# Changing a nanobody against ribosomal protein bS20

A surface rich in lysine and arginine poses an awkward problem: a binder must cover the few greasy side chains on its helices while accommodating the charges around them. The target here was such a protein, small ribosomal subunit protein bS20 from Chloroflexota.

Target sequence: MPNRKQGNKAARTAERKRLRNRLVRRSVKTLVTKAKSAVDAREESAYQKTKLAISSVDKAVSKGVIHRNKGARLKSLLMRNLGKGQGATG

Starting nanobody: QVQLQESGGGLVQPGGSLRLSCAASGDMSRVLFAGWYRQAPGHQRELVAVKAGGRSPMYTESVKGRFTISRDNARKMVYLQMNSLKPEDTAVYYCNALYYWRSGGSITVHEYWGQGTQVTVSS

Predicted starting complex, target first:
Amino acid sequence: MPNRKQGNKAARTAERKRLRNRLVRRSVKTLVTKAKSAVDAREESAYQKTKLAISSVDKAVSKGVIHRNKGARLKSLLMRNLGKGQGATG
Amino acid sequence: QVQLQESGGGLVQPGGSLRLSCAASGDMSRVLFAGWYRQAPGHQRELVAVKAGGRSPMYTESVKGRFTISRDNARKMVYLQMNSLKPEDTAVYYCNALYYWRSGGSITVHEYWGQGTQVTVSS
């Protein structure tokens, strides 16, 4: 048998990284959605959920899972939702 | 880098009033939300009141109708007016603010806490 174990170890490492990155992206999306829903429903936990969502976006950007421009846009959306009185000009 | 400094705590009789003040060293226009938490001995820190943007303030149930949070961005102040105080309100009260900054296409968010001010309500 040729040296497929050496190539297979590198391929398995890359596959684990892709799976982790996909799970991180899904987790970020879930936390952002939960934070938005909590703010819209005026839940007491809304502010803590917003902090968690922002933190998850920052971690995903740091890990290179989400581009920094997308991270900034997600945080801007979270911040805008939290302070939406700014958009209600008379 | 932002500092929050509470004042106005003290000893008061049941039914009395206190006004807590929180002086922020940073620009209040960069605050997503600001609020007050409290911690009594043997208890976890709990939310008391929070104010974000143009949204109505939110209060924990036990203080609704008695406490009022307000902000003065020009003076860099956050206030908590506490009326009809009860022994159960005895705690260390902490000012809290979530700040944000934009730099190089990124947004940085950071939470700051004051050192706390003691409020004691005793007969």

Numbering runs sequentially along each chain and follows no antibody scheme. All structures and outcomes came from a predictive model, so real binding may differ. Each round changed the parent, meaning the best design so far.

## Round 1: Y to L at position 100, I to D at position 107

In the binder's CDR3 loop, Y100 lay against target M79, while I107 covered target A72, S76 and M79. The variant underperformed badly in silico and was dropped. It had no reliable pose, possibly because both changes disturbed the nonpolar cover over that methionine.

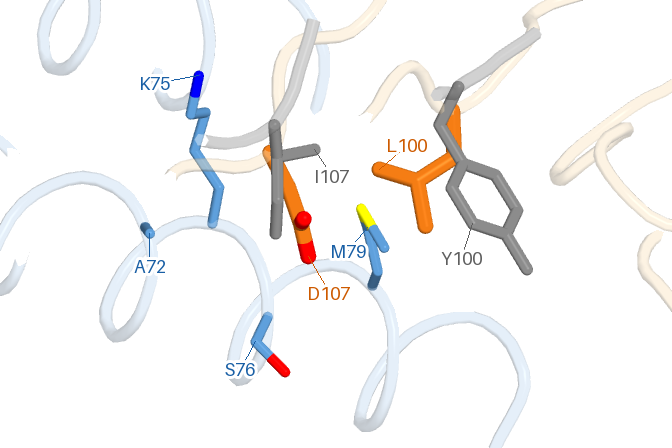
Y to L at position 100 and I to D at position 107, overlaid on the parent's pose, with old side chains gray, new ones orange and target A72, K75, S76 and M79 blue. Throughout, dashed lines are the polar contacts of just the one model drawn; the text counts only contacts that most of the models share.

## Round 2: F to A at position 33

The ring of F33 in CDR1 touched target Y47, K51 and L82. Removing it had a positive predicted effect, and this design became the parent. Alanine kept only the Y47 contact, suggesting that the ring had crowded the site.

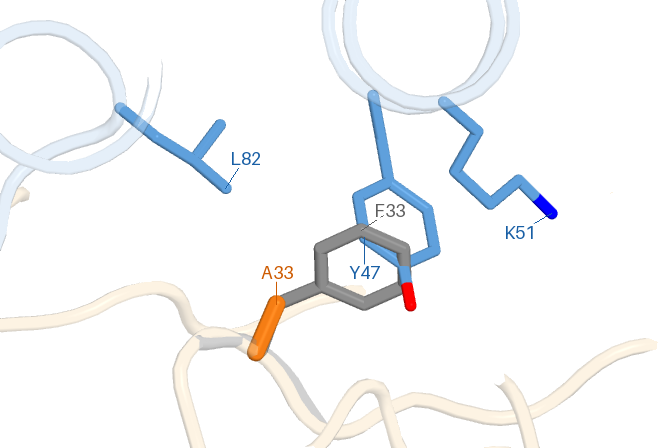
F to A at position 33, beside target Y47, K51 and L82.

## Round 3: A to S at position 33, Y to V at position 100

Binder A33 rested on target Y47, and binder Y100 on target M79. The predicted effect was strongly negative. No convincing complex emerged, and either serine's polarity or valine's shorter reach could have been responsible.

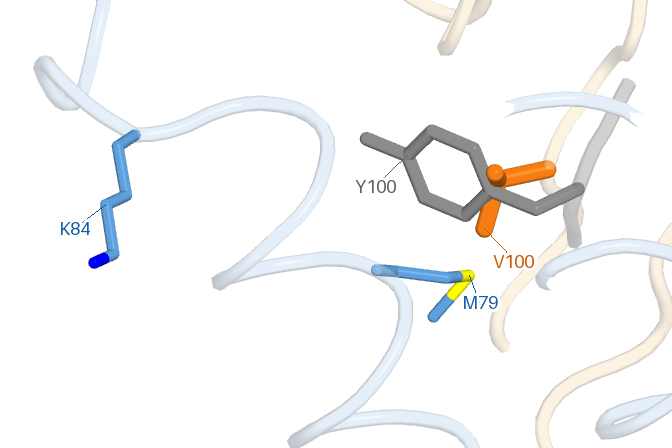
Y to V at position 100, near target M79 and K84.

## Round 4: S to G at position 56, Y to R at position 100, E to D at position 111

Binder S56 made a backbone hydrogen bond to target R42, Y100 covered target M79, and E111 formed a salt bridge with target K51. This variant fell far below the parent in silico and could not be placed reliably. Arginine may suit this positive surface poorly, though a looser loop or shorter acid could also have hurt.

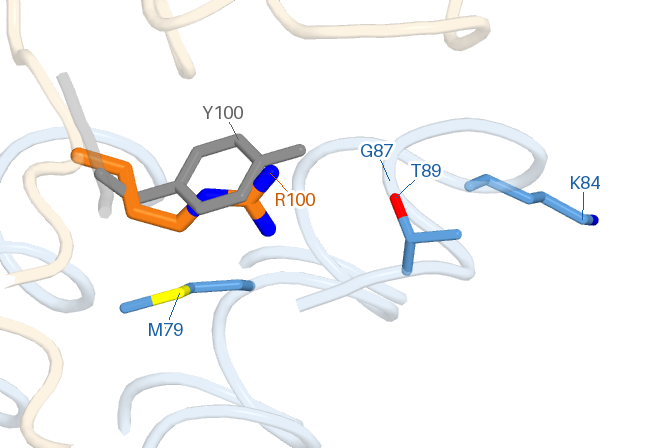
Y to R at position 100, near target M79 and K84.

## Round 5: I to D at position 107

Binder I107 touched target S76 and M79, with a backbone hydrogen bond to target K75. Alone, the change had a large negative predicted effect. The pose became uncertain, plausibly because a carboxylate is costly to bury where a hydrocarbon sat.

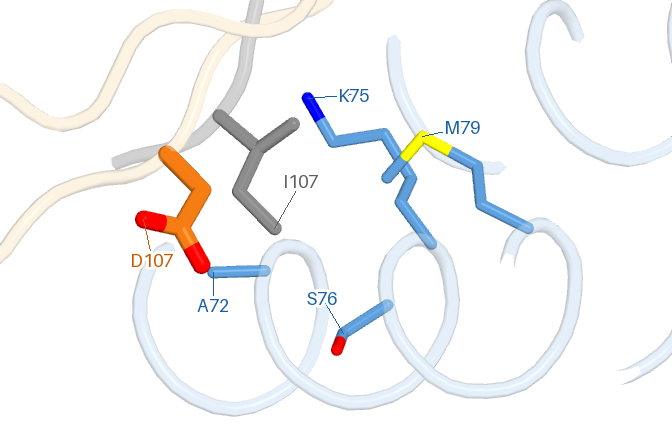
I to D at position 107, beside target A72, K75, S76 and M79.

## Round 6: V to R at position 31, V to I at position 109

V31 in CDR1 had no consistent partner, while V109 in CDR3 leaned on target I54. The pair underperformed in silico. Arginine found no partner either, and isoleucine added a contact with target M79. Extra bulk or charge may have hurt, but the contacts do not explain the loss.

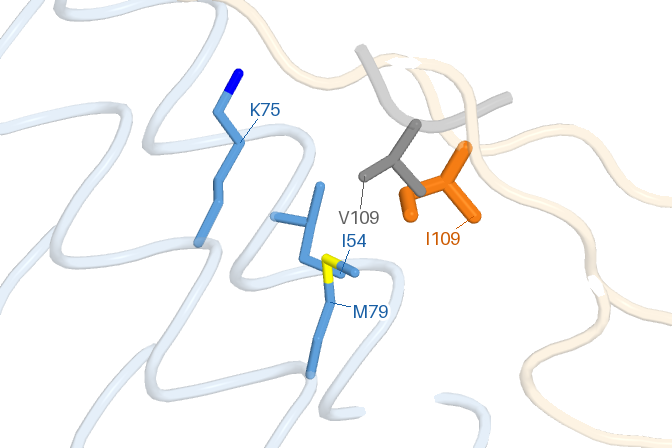
V to I at position 109, with target I54, K75 and M79.

## Round 7: G to Q at position 53

G53 in CDR2 only grazed target G83. Glutamine underperformed severely in silico, leaving no trustworthy pose. The loop may need glycine's small size or its unusual backbone angles.

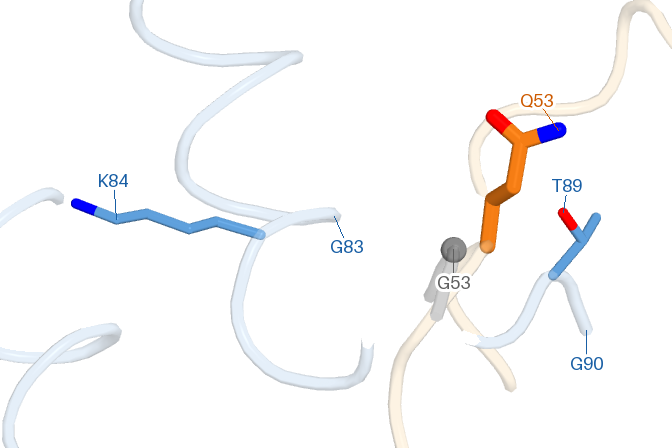
G to Q at position 53, near target G83, K84, T89 and G90.

## Round 8: N to T at position 96, S to D at position 106

In CDR3, N96 hydrogen-bonded to target Y47, and S106 brushed target R68 and A72. The variant outperformed the parent in silico and replaced it.

Threonine only skimmed target Y47, which lost its contact with binder Y37 but gained a hydrogen bond from binder E111. Aspartate kept serine's light contacts, and its charge may have suited the basic surroundings. Neither change was tested alone.

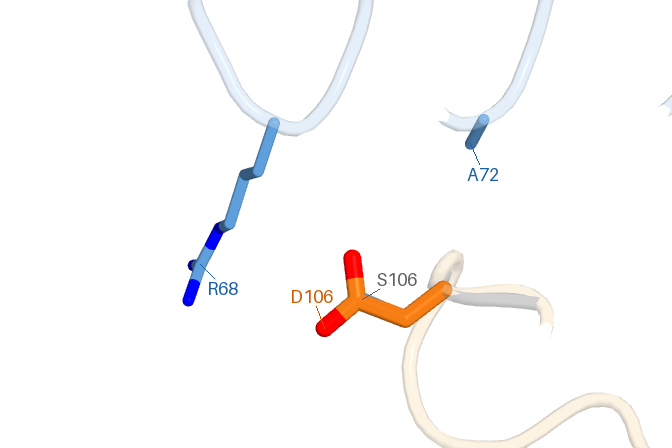
S to D at position 106, beside target R68 and A72.

## Round 9: G to Y at position 54, S to H at position 56, R to G at position 102

Binder G54 shared a backbone hydrogen bond with target G83, and S56 grazed target R42. Binder R102 bonded to the backbone of target G90 and sat near target R80. Together, the changes had a strongly negative predicted effect.

Tyrosine now lay on target G85 and histidine on target G90, while the new glycine made no lasting contact. Losing both hydrogen bonds may have outweighed any relief from charge repulsion.

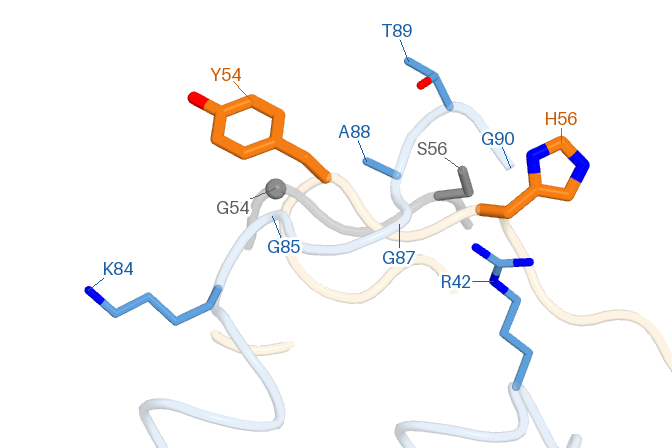
G to Y at position 54 and S to H at position 56, with target R42, G85 and G90.

## Round 10: L to V at position 32, T to N at position 96

L32 in CDR1 pressed against target M79, and binder T96 skimmed target Y47. The predicted effect was negative. Valine shifted to target L82, and asparagine took over the Y47 hydrogen bond from binder E111. Binder I107 also left target M79, so poorer packing there may explain the loss, although binder L98 moved in.

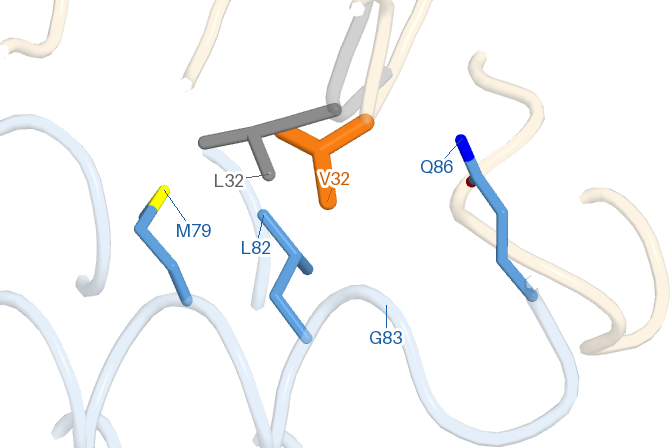
L to V at position 32, near target M79 and L82.

## Round 11: G to S at position 54

Binder G54 held target G83 backbone to backbone. Serine made no clear difference in silico, so the parent stayed. The same bond survived, suggesting room for a small side chain.

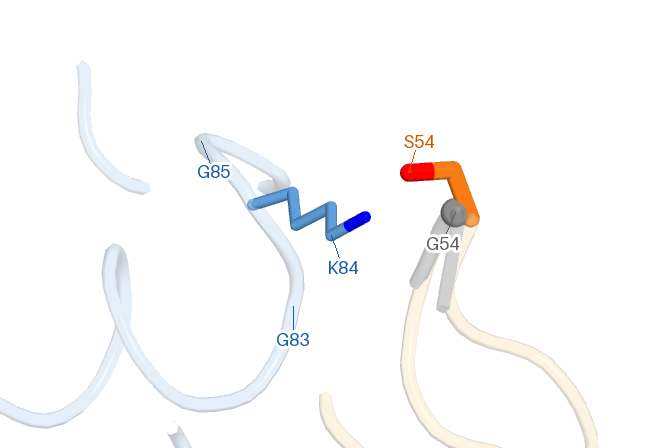
G to S at position 54, beside target G83, K84 and G85.

## Round 12: L to V at position 32, G to S at position 54, V to T at position 109

The old binder residues met target M79, G83 and I54, respectively. This combination outperformed the parent in silico and was carried forward.

Valine stayed on target M79, serine added hydrogen bonds to the backbone of target G83 and G85, and threonine lightly touched target I54 and M79. Binder I107 also gained target A72. The new bonds may have helped, but serine alone had been neutral, so no single change earns the credit.

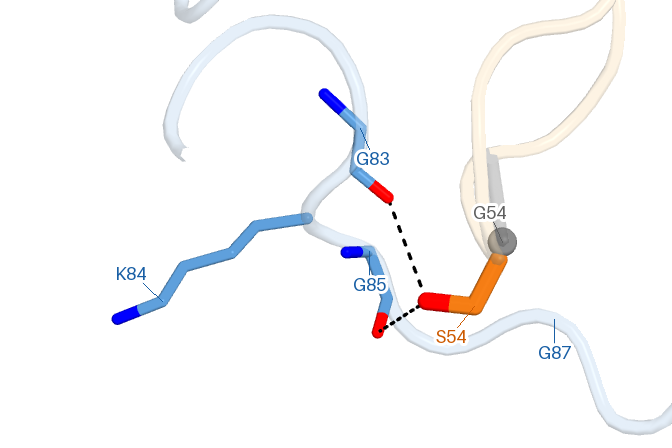
G to S at position 54, with target G83, K84, G85 and G87.

## Round 13: D to Q at position 106, T to D at position 109

Binder D106 now formed a salt bridge with target K75, while T109 brushed target I54 and M79. Moving the charge had a large negative predicted effect.

Glutamine lay against target R68. The new aspartate bridged to target K75, but sat against target M79 and near target D58. Repulsion and burial of the charge probably cost more than the bridge returned.

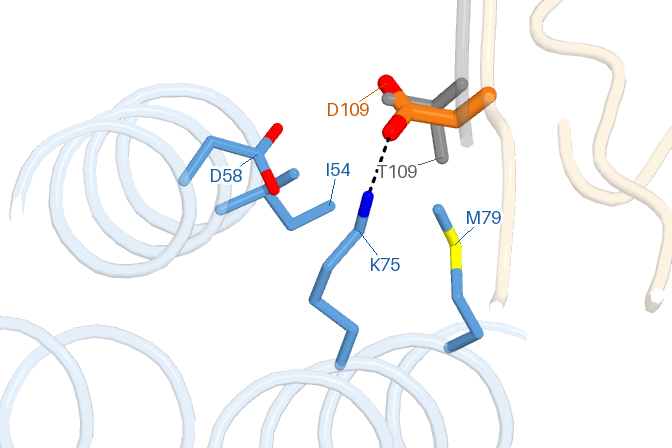
T to D at position 109, among target I54, D58, K75 and M79.

## Round 14: K to A at position 51, L to V at position 98

The binder's own K51, in CDR2, just reached target G90, and L98 in CDR3 rested on target Y47. The variant underperformed by a wide margin in silico and had no dependable pose. Shortening leucine may have opened a gap beside the tyrosine, though losing lysine could also have mattered.

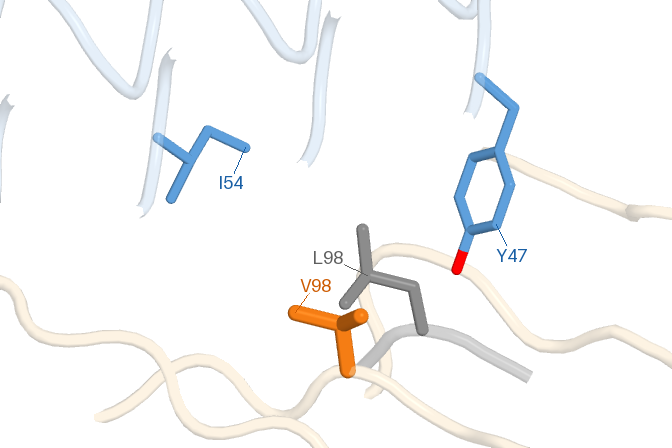
L to V at position 98, near target Y47 and I54.

## Round 15: S to N at position 56, T to N at position 96

Binder S56 had a backbone hydrogen bond to target R42, while T96 no longer had a regular partner. The predicted effect was neutral, and the parent remained. Binder N56 only grazed the arginine, and N96 replaced E111 in bonding to target Y47, perhaps an even trade.

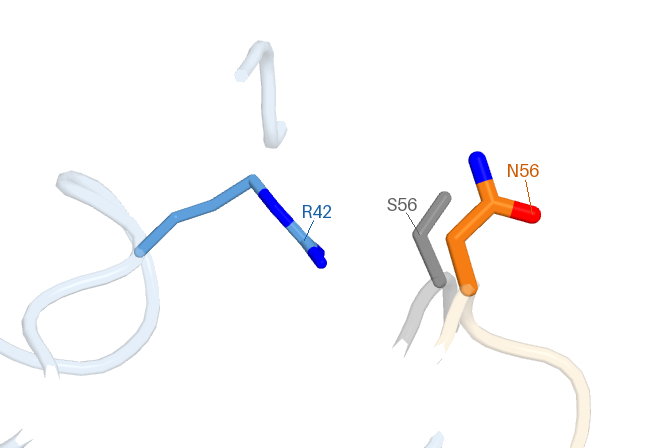
S to N at position 56, beside target R42.

## Round 16: T to W at position 109

Binder T109 made glancing contact with target I54 and M79. Tryptophan underperformed in silico. It pressed against both and against target K75, so the larger footprint may have come with crowding.

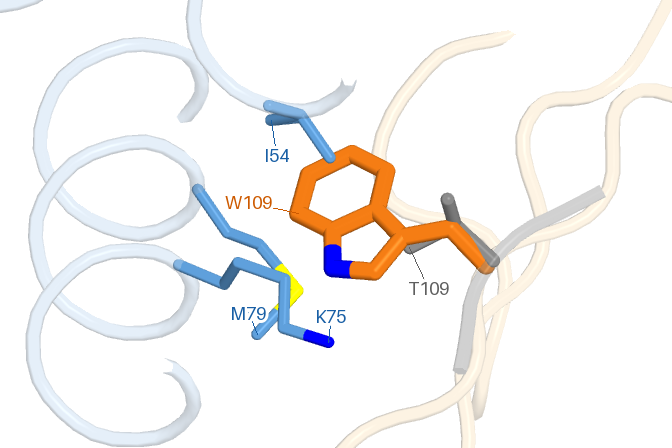
T to W at position 109, with target I54, K75 and M79.

## Round 17: S to N at position 56, T to N at position 96, S to R at position 103

Of these binder residues, only S56 consistently engaged the target, at R42. The variant roughly matched the parent in silico and was not kept. Binder N56 preserved that backbone bond, N96 again took over the bond to target Y47, and R103 in CDR3 found no partner, which may explain the small difference.

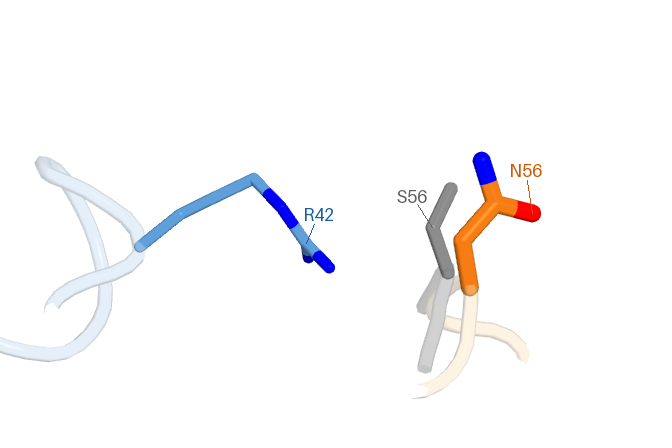
S to N at position 56, near target R42.

## Round 18: T to N at position 96, S to R at position 103, H to K at position 110

None of these CDR3 residues had a persistent target contact. The prediction was essentially unchanged, and the parent stood. Asparagine once more displaced binder E111 as the bonding partner of target Y47, while the new charges probably sat too far away to matter.

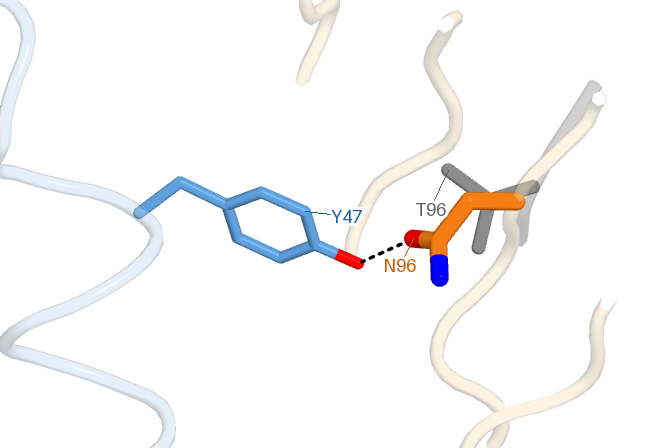
T to N at position 96, beside target Y47.

## The final design

The best design came from round 12 and far outperformed the start in silico, with a confidently modelled interface. It carried L to V at position 32, F to A at 33, G to S at 54, N to T at 96, S to D at 106 and V to T at 109.

Final sequence: QVQLQESGGGLVQPGGSLRLSCAASGDMSRVVAAGWYRQAPGHQRELVAVKAGSRSPMYTESVKGRFTISRDNARKMVYLQMNSLKPEDTAVYYCTALYYWRSGGDITTHEYWGQGTQVTVSS

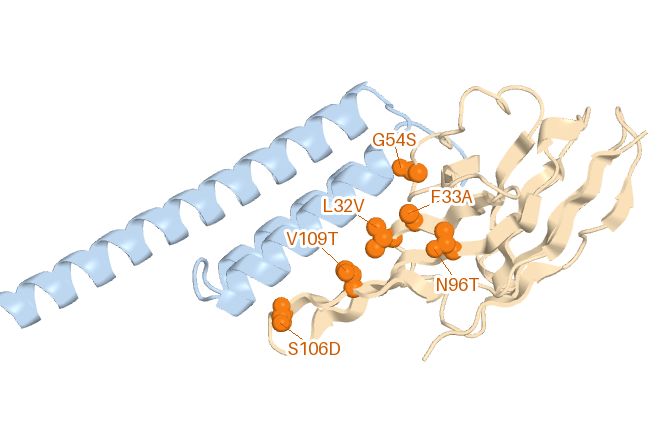
The final complex, with the target pale blue, the binder pale orange and changed side chains as orange spheres.

## What this target wants

The predictions favor nonpolar cover at two spots: binder A33, V50 and L98 on target Y47, and binder V32, Y100 and I107 on target M79. Position 33 did better small, and 107 did far better greasy than acidic. Every variant lacking Y100 fared badly, though each carried other changes.

Around these spots, the favored design pairs binder acids D106 and E111 with target K75 and K51. Its CDR2 follows the target backbone near G83, with glycine at binder position 53 and glycine or serine tolerated at 54.

The predictions argue against bulk at binder positions 53 and 109, and against aspartate at 107. Combined changes also cast doubt on a large ring at 54 and an acid at 109. On this positive target, they favor acids that reach a lysine without intruding on the nonpolar patch, and side chains that fit over those that merely touch more.